Engineer: The target is uroporphyrinogen-III synthase from Polynucleobacter: MAQIVLTRPLGQSMRLGELLAQQLPELKQIQLPLLSIVPNESPQDAKRLQELLPNIHLAVFVSPNAIECTMRLLKADWPTTVPIAVVGGGSVEALERRGITVDNGYQIYYPKEPENWDSEGLWAELKKVSVHWANQHILFLKGAGGRAWLSEQLLREGAQIHHLETYRRVPLSKDAPVWQLLKTVSPEETACLMTSSEGVRHMTDVLKEMQPWGQEWLNLATMICSHPRIAQTAKELGFKKVECCNAGDNQLVLASQRWIQQLK

The starting design is an 84-residue minibinder: GLLKELKKIVEEQSPEEMKVIEEIAKEYGFDEKEKGILLEEIKESKNMKELIEKLAEKTDKTIEDLEDFFFPLEEALHELKKRQ

Predicted structure:
């Protein structure tokens, strides 16, 4: 039976999967999240976040993914009593999409000048807001790894620094069970919806480690790519059946419809 | 800021710092052509907003993807300075 492989991170695949189920219910859907933002879903860390927030004087979200994954972990509205600091305009927009705005009672700090959209610019903004960081409890909400440079500046001022890792960037393991599922389906009857060149490269790396089965997939599966750059990458890496469509969920559904019509 | 530092690194071709830029870019999905675009736009852009917007136009990355990229890049460059 024909299959569509969805390669986006799982949190980004829901609407596309719903549209495909509505418009192409005969296609089996396979989730192959080649590159994922994996949210922290630990009940222990959720409890820790809830216990920390009443005593936090400032929360720093280091990225848009930190915002999304923190709100997912918290499962409640962000309290208006905890000011927010972010580094740039993409994070401000992510807050606004969640109704977290000054007009709604939140305190939000970020470098106003676009040339200062970095950690040094945020530090400069925070120094304008307060000259006394001693004994302030500052929560850094970030991805896995390292200490933030900004946290070191605040620590030198006497702040109490708390870190919570709210997500990881994870390439799909070559040992993930879904690769074995793909060995049970016919690549000639399979299309993969590719939305990033990094995803194409990772899939190719895994397929090349799984010879000779991987070469059958390079030759026979269809790559439906949502950007000419992605399509070019797929062709250069050895995929023989590459199609291109415009970006967006509706365009991917239309391309899938065209593909299955040609197959049958 | 970060952009001024990146411009200096790219202009001077500082080996350890260039290696950090290239390694983090690879980790965040820049292929060889996109690495070239990144280095050119670092030289050409006036500020971080313009850099991010031009990269979003010329690569398959969103503004959110690029903000997620520049944060660990900045961290890695700060860490390298500490060790020098």
């Amino acid at each position: 039976m024909a299959q569509i492989v969805l390669t986006r991170p799982l949190g980004q695949s829901m609407r596309l999967g719903e549209l495909l189920a509505q418009q192409l219910p005969e296609l089996k859907q396979i989730q192959l999240p080649l590159l994922s933002i994996v949210p922290n879903e630990s009940p222990q860390d959720a409890k820790r976040l809830q216990e920390l927030l009443p005593n936090i004087h400032l929360a720093v979200f280091v990225s848009p993914n930190a915002i999304e994954c923190t709100m997912r972990l918290l499962k409640a509205d962000w309290p208006t009593t905890v000011p927010i600091a972010v580094v740039g305009g993409g994070s401000v927009e992510a807050l606004e999409r969640r109704g977290i705005t000054v007009d709604n009672g939140y305190q939000i700090y970020y470098p106003k000048e676009p040339e200062n959209w970095d950690s040094e610019g945020l530090w400069a903004e925070l120094k304008k807001v307060s000259v006394h960081w001693a004994n302030q409890h500052i929560l850094f909400l970030k991805g896995a790894g390292g200490r933030a440079w900004l946290s070191e500046q605040l620590l030198r001022e006497g702040a109490q620094i708390h870190h919570l890792e709210t997500y990881r960037r994870v390439p799909l393991s070559k040992d993930a069970p879904v690769w074995q599922l793909l060995k049970t389906v016919s690549p000639e009857e399979t299309a993969c919806l590719m939305t990033s060149s990094e995803g194409v490269r990772h899939m190719t790396d895994v397929l090349k480690e799984m010879q000779p089965w991987g070469q059958e997939w390079l030759n026979l599966a269809t790559m439906i790519c949502s950007h000419p750059r992605i399509a070019q990458t797929a062709k250069e890496l050895g995929f023989k059946k590459v199609e291109c469509c415009n970006a967006g969920d509706n365009q991917l559904v239309l391309a899938s419809q065209r593909w299955i019509q040609q197959l049958k | 800021g970060l952009l001024k530092e990146l411009k200096k690194i790219v202009e001077e071709q500082s080996p350890e710092e260039m290696k950090v830029i290239e390694e983090i870019a690879k980790e965040y999905g820049f292929d060889e052509k996109e690495k070239g675009i990144l280095l050119e736009e670092i030289k050409e852009s006036k500020n971080m907003k313009e850099l991010i917007e031009k990269l979003a136009e010329k690569t398959d990355k969103t503004i959110e993807d690029l903000e997620d990229f520049f944060f660990p890049l900045e961290e890695a460059l700060h860490e390298l300075k500490k060790r020098q």

Where do they meet?

Analyst: All structures and binding effects here are computed, not measured. The binder's fifth helix runs from the target's Pro64 and Arg97, past Gly89 to Ser91, to Ser119 and Trp149. Its first, second and fourth helices touch target Asp118, Arg169 and Trp117, respectively.

Engineer: With that as the baseline, what do Asp68Ile and Glu74Asn do?

Analyst: This candidate underperforms badly in silico. In the baseline's fifth helix, Asp68 hydrogen-bonds to target Ser63 and Asn65, and Glu74 to target Ser119. Isoleucine cannot make such side-chain bonds, and asparagine has less reach. Either could matter, but the candidate cannot be placed reliably.

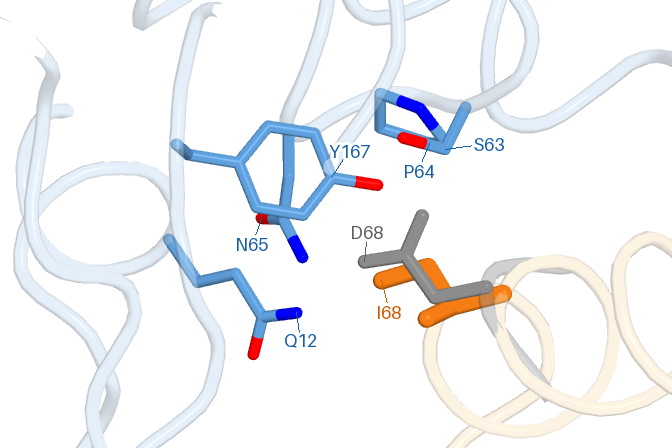
Binder Asp68Ile, with the old side chain gray, the new one orange, and target residues including Ser63 and Asn65 blue. Each close-up shows one of several predicted models, with close polar atoms joined by dashes; only those that persist from model to model count as bonds in the text.

Engineer: What about Lys26Glu, Lys33Glu and Lys82Arg?

Analyst: Predicted affinity is higher, and this becomes the baseline. Position 33, in the binder's third helix, trades a salt bridge with target Glu236 for one with Arg229. Binder Arg82 keeps the fifth helix's bridge to target Glu152 and adds packing against Arg147, despite their shared charge. Binder Glu26 only grazes target Glu198. The credit cannot be divided among the substitutions.

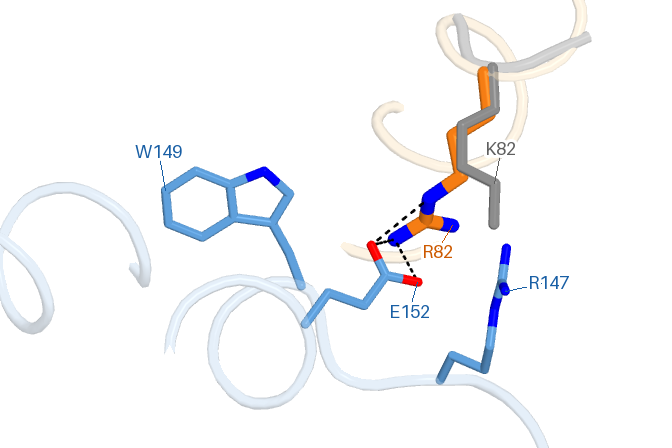
Binder Lys82Arg beside target Arg147, Trp149 and Glu152.

Engineer: How do Glu33Arg and Glu64Arg fare?

Analyst: The candidate is expected to be a weaker binder, so the baseline stays. Binder residue 33 loses its bridge to target Arg229 and rests against Ala247. In the fifth helix, residue 64 still meets target Pro64, but its bridge to Arg97 becomes a meeting of positive charges. Both reversals plausibly hurt.

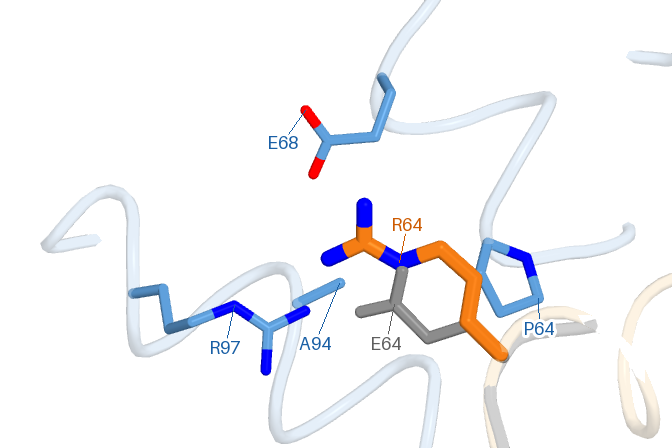
Binder Glu64Arg near target Pro64 and Arg97, with the old binder overlaid on the new pose.

Engineer: And Glu26Asn alone?

Analyst: Predicted affinity is essentially unchanged, and the binder keeps Glu26. This second-helix position goes from brushing target Glu198 to having no lasting contact, which suggests its negative charge contributes little.

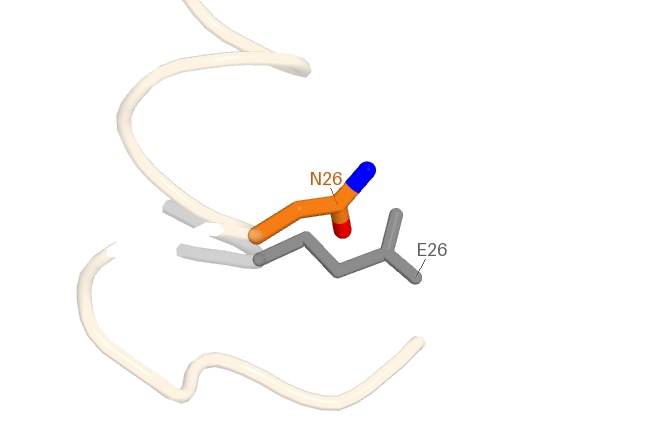
Binder Glu26Asn, with no target residue near enough to draw.

Engineer: What happens with Tyr28Ala and Glu64Tyr?

Analyst: Predicted affinity is much lower, and neither is kept. The second helix's Tyr28 lies against target Arg169, which alanine hardly reaches. Binder Tyr64 touches and hydrogen-bonds to target Arg97, but cannot form glutamate's salt bridge. The binder also shifts, so lost packing, lost charge pairing or both may be responsible.

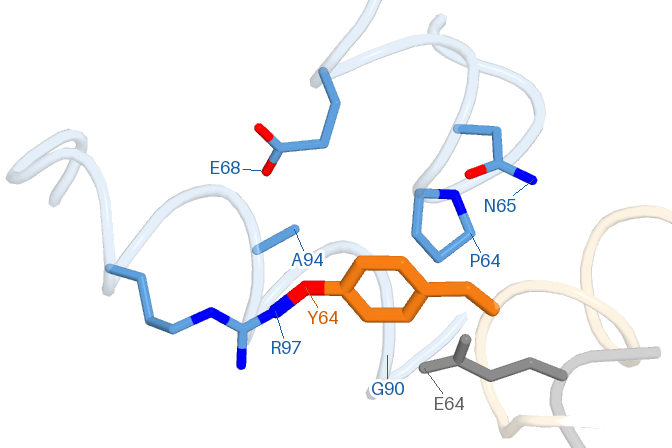
Binder Glu64Tyr among target Pro64, Gly90, Ala94 and Arg97.

Engineer: What do Glu79Lys and Arg82Tyr give?

Analyst: They underperform in silico, leaving the baseline in place. The fifth helix loses its bridges from Glu79 to target Arg147 and from Arg82 to target Glu152. Binder Lys79 finds no stable partner. Tyr82 gains packing and a hydrogen bond with target Trp149, apparently too little to compensate.

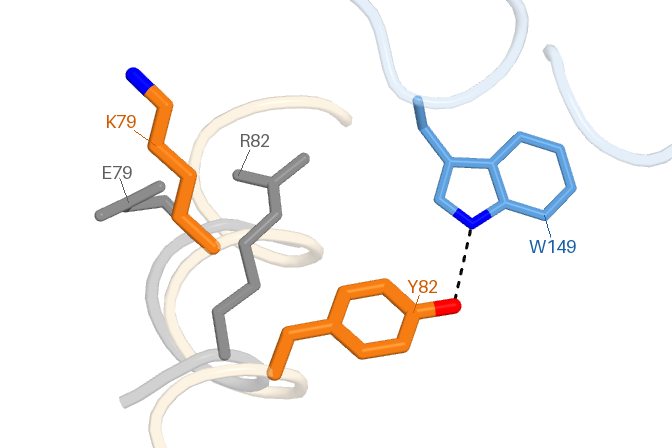
Binder Arg82Tyr and Glu79Lys with target Trp149, the old binder overlaid on the new pose.

Engineer: How about Glu33Lys with Asp68Ser?

Analyst: A weaker binder is expected, so both are dropped. Binder Lys33 has no consistent contact to replace the bridge to target Arg229. Binder Ser68 only skims target Pro64 and Asn65, without aspartate's hydrogen bonds, and the pose moves. Serine may be too short, although its effect is not isolated.

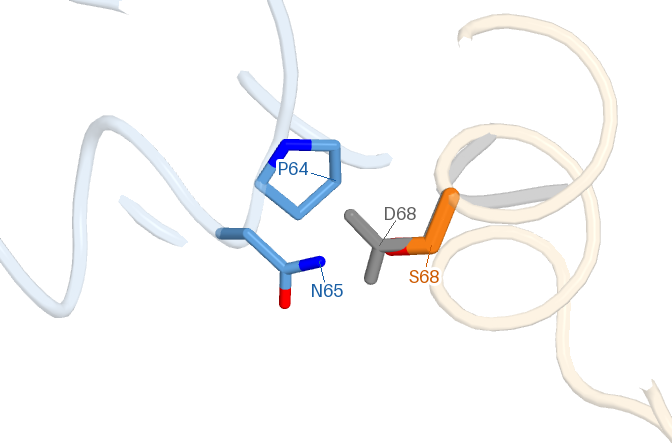
Binder Asp68Ser beside target Pro64 and Asn65, with the old binder overlaid on the new pose.

Engineer: What does His78Gln do?

Analyst: It outperforms the baseline in silico and is carried forward. Both side chains rest on target Trp149 from the fifth helix, so the local contact does not explain the gain. Elsewhere, binder Tyr28 gains a hydrogen bond to target Arg169, while binder Met48 and Lys49 gain packing against target Asp118 and Glu115. Contacts with target Pro114 are lost.

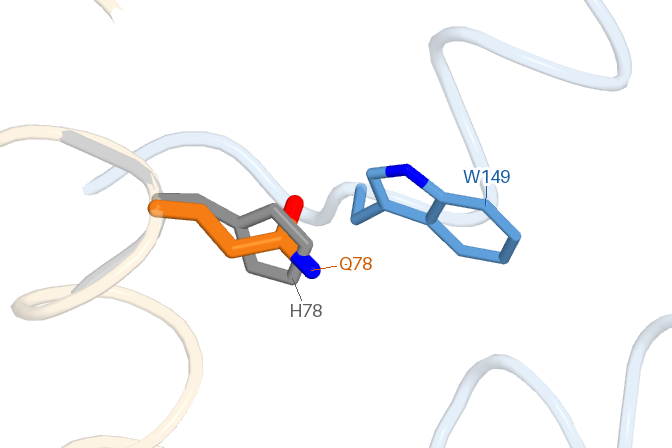
Binder His78Gln beside target Trp149, with the old binder overlaid on the new pose.

Engineer: And Leu3Tyr with Glu32Met?

Analyst: Predicted affinity is far lower, so the baseline holds. Position 3, in the binder's first helix, scarcely reaches target Asp118 either way. In its third helix, Glu32 lies against target His227 and Ala247, whereas methionine settles on nothing. Binder Lys49 also loses a salt bridge to target Glu115. These losses may contribute, but neither substitution can be singled out.

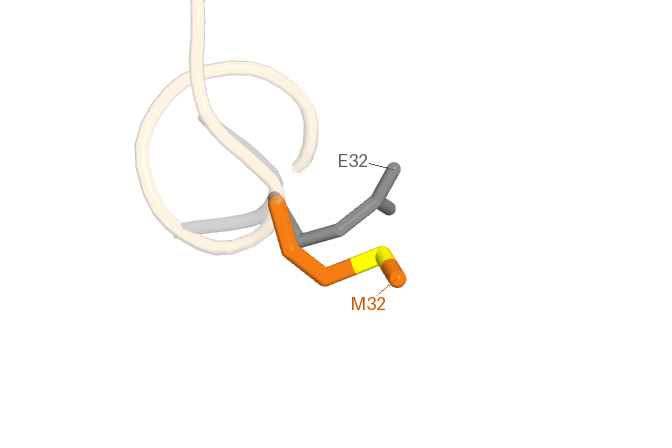
Binder Glu32Met, with the old binder overlaid on the new pose and no target residue near enough to draw.

Engineer: What comes of Leu2His and Asp31Glu?

Analyst: The pair underperforms by a wide margin in silico and is discarded. In the baseline, Leu2 nestles against target Asp118 with a backbone hydrogen bond, and the binder's loop residue Asp31 sits near target Asp249. Histidine might spoil the packing, or glutamate might increase repulsion, but no dependable pose is available to tell.

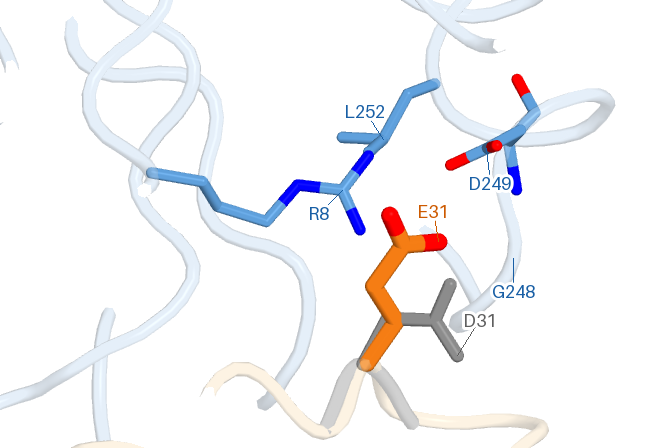
Binder Asp31Glu near target Arg8 and Asp249, with the candidate overlaid on the earlier pose.

Engineer: What about Glu27Gln, Glu67Thr and Gln78Met?

Analyst: This is expected to be a much weaker binder, and none is kept. The baseline's Glu27, in the second helix, bridges to target Arg169, and its Gln78 touches target Trp149. Binder Glu67 hydrogen-bonds to the backbone of target Gly89, Gly90 and Ser91. Backbone amides at a helix's start suit a carboxylate, which short, neutral threonine probably cannot replace. The candidate's placement is uncertain, however, so its contacts are unknown.

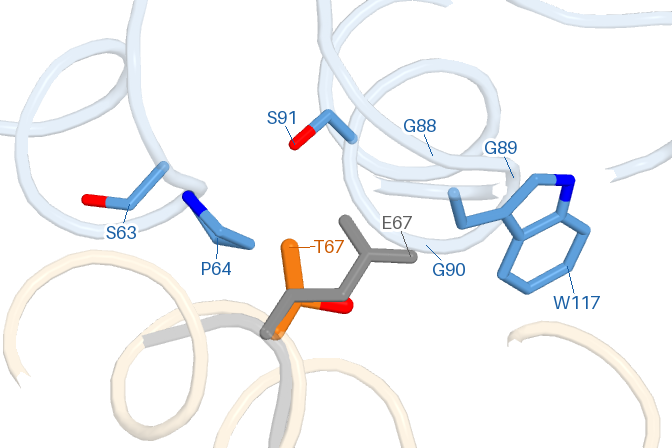
Binder Glu67Thr near target Gly88 to Ser91, with the candidate overlaid on the earlier pose.

Engineer: How do Gly1Ser and Arg83Glu compare?

Analyst: Predicted affinity is higher, making this the baseline. At the binder's N-terminus, glycine's faint touch on target Asp118 and Glu120 gives way to a backbone hydrogen bond from Ser1 to Glu120. Binder position 83, in the fifth helix, has no persistent contact before or after. The new bond may help, but so might the change in overall charge.

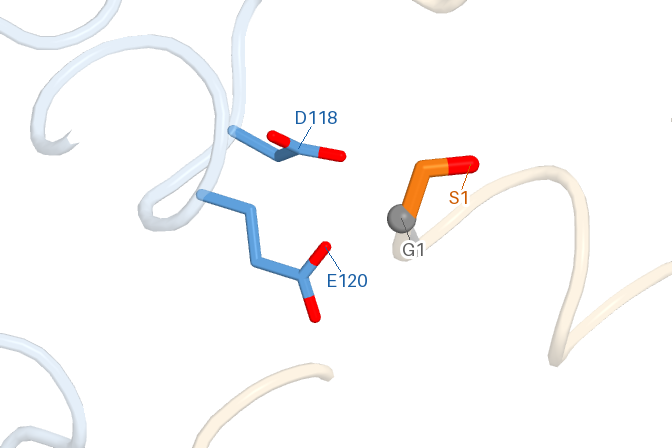
Binder Gly1Ser beside target Asp118 and Glu120, with the old binder overlaid on the new pose.

Engineer: And Glu26Arg, Lys49Glu and Glu64Ile?

Analyst: Together they underperform severely in silico, so the baseline stands. Its Glu26 is peripheral, but its Lys49, in the fourth helix, bridges to target Glu115, and its Glu64 to target Arg97. No trustworthy pose emerges, plausibly because neither charge pair can form.

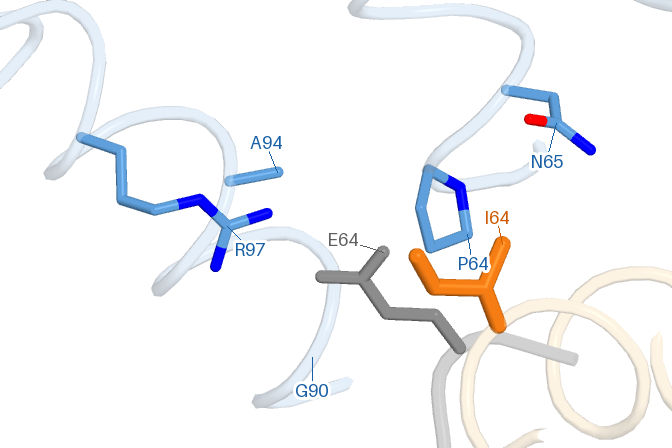
Binder Glu64Ile among target Pro64, Gly90, Ala94 and Arg97.

Engineer: What do Ser1Gly, Gln78Tyr and Arg82Lys do?

Analyst: Predicted affinity is about level, and the baseline is retained. Binder Gly1 loses the bond to target Glu120, while binder Tyr78 stays on target Trp149 and adds a hydrogen bond to Glu152. Binder Lys82 preserves the bridge to target Glu152 but not the packing against Arg147. Gains and losses may cancel.

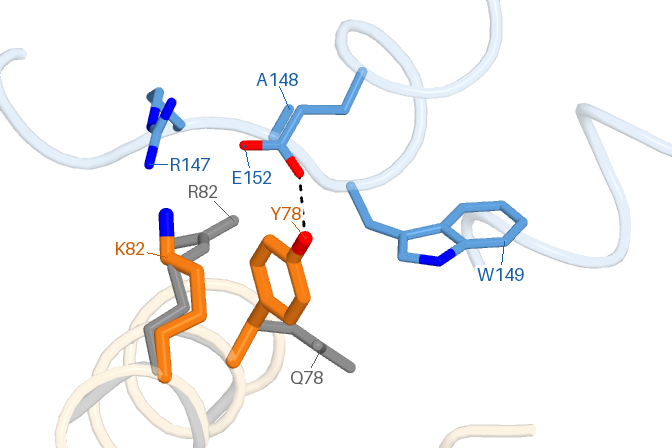
Binder Arg82Lys and Gln78Tyr near target Arg147, Trp149 and Glu152, with the old binder overlaid on the new pose.

Engineer: Which design comes out best overall?

Analyst: The one carrying Gly1Ser, Lys26Glu, Lys33Glu, His78Gln, Lys82Arg and Arg83Glu. Its interface is confidently modelled, and its predicted affinity is far higher than the starting design's: SLLKELKKIVEEQSPEEMKVIEEIAEEYGFDEEEKGILLEEIKESKNMKELIEKLAEKTDKTIEDLEDFFFPLEEALQELKREQ

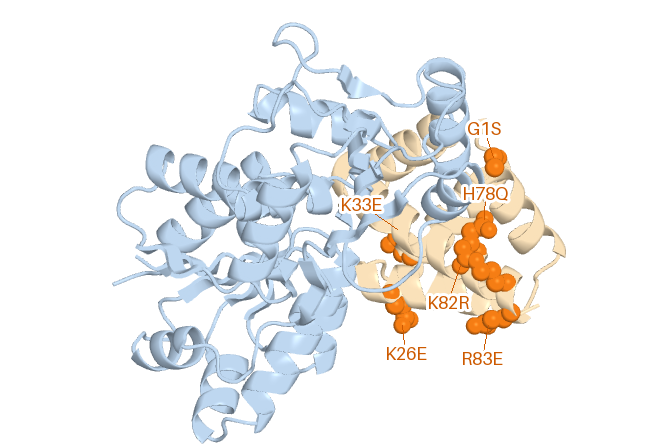
The final complex, with the target pale blue, the binder pale orange, and side chains that differ from the start as orange spheres.

Engineer: So what does this target want from a binder?

Analyst: The predictions favor a fifth helix rich in carboxylates. Its Glu64, Glu75 and Glu79 pair with target Arg97, Lys142 and Arg147. Its Glu67 hydrogen-bonds to target Gly89 through Ser91, Asp68 to target Ser63 and Asn65, and Glu74 to target Ser119. On the same helix, Phe71 covers target Val62, Arg82 pairs with target Glu152, and glutamine is preferred to histidine at 78, the only gain isolated to one substitution.

Around that core, binder Ser1 and Leu2 hold target Glu120 and Asp118, binder Glu27 and Tyr28 meet target Arg169, and binder Met48, Lys49 and Ile52 lie against target Trp117. Candidates with glutamate at binder position 33 fare better than those with lysine or arginine, though its bridge is not among the final contacts.

The predictions disfavor reversing or removing paired charges, shortening the hydrogen-bonding acids and trimming binder Tyr28. Those warnings come from combined substitutions, so the pattern is firmer than the verdict on any one position.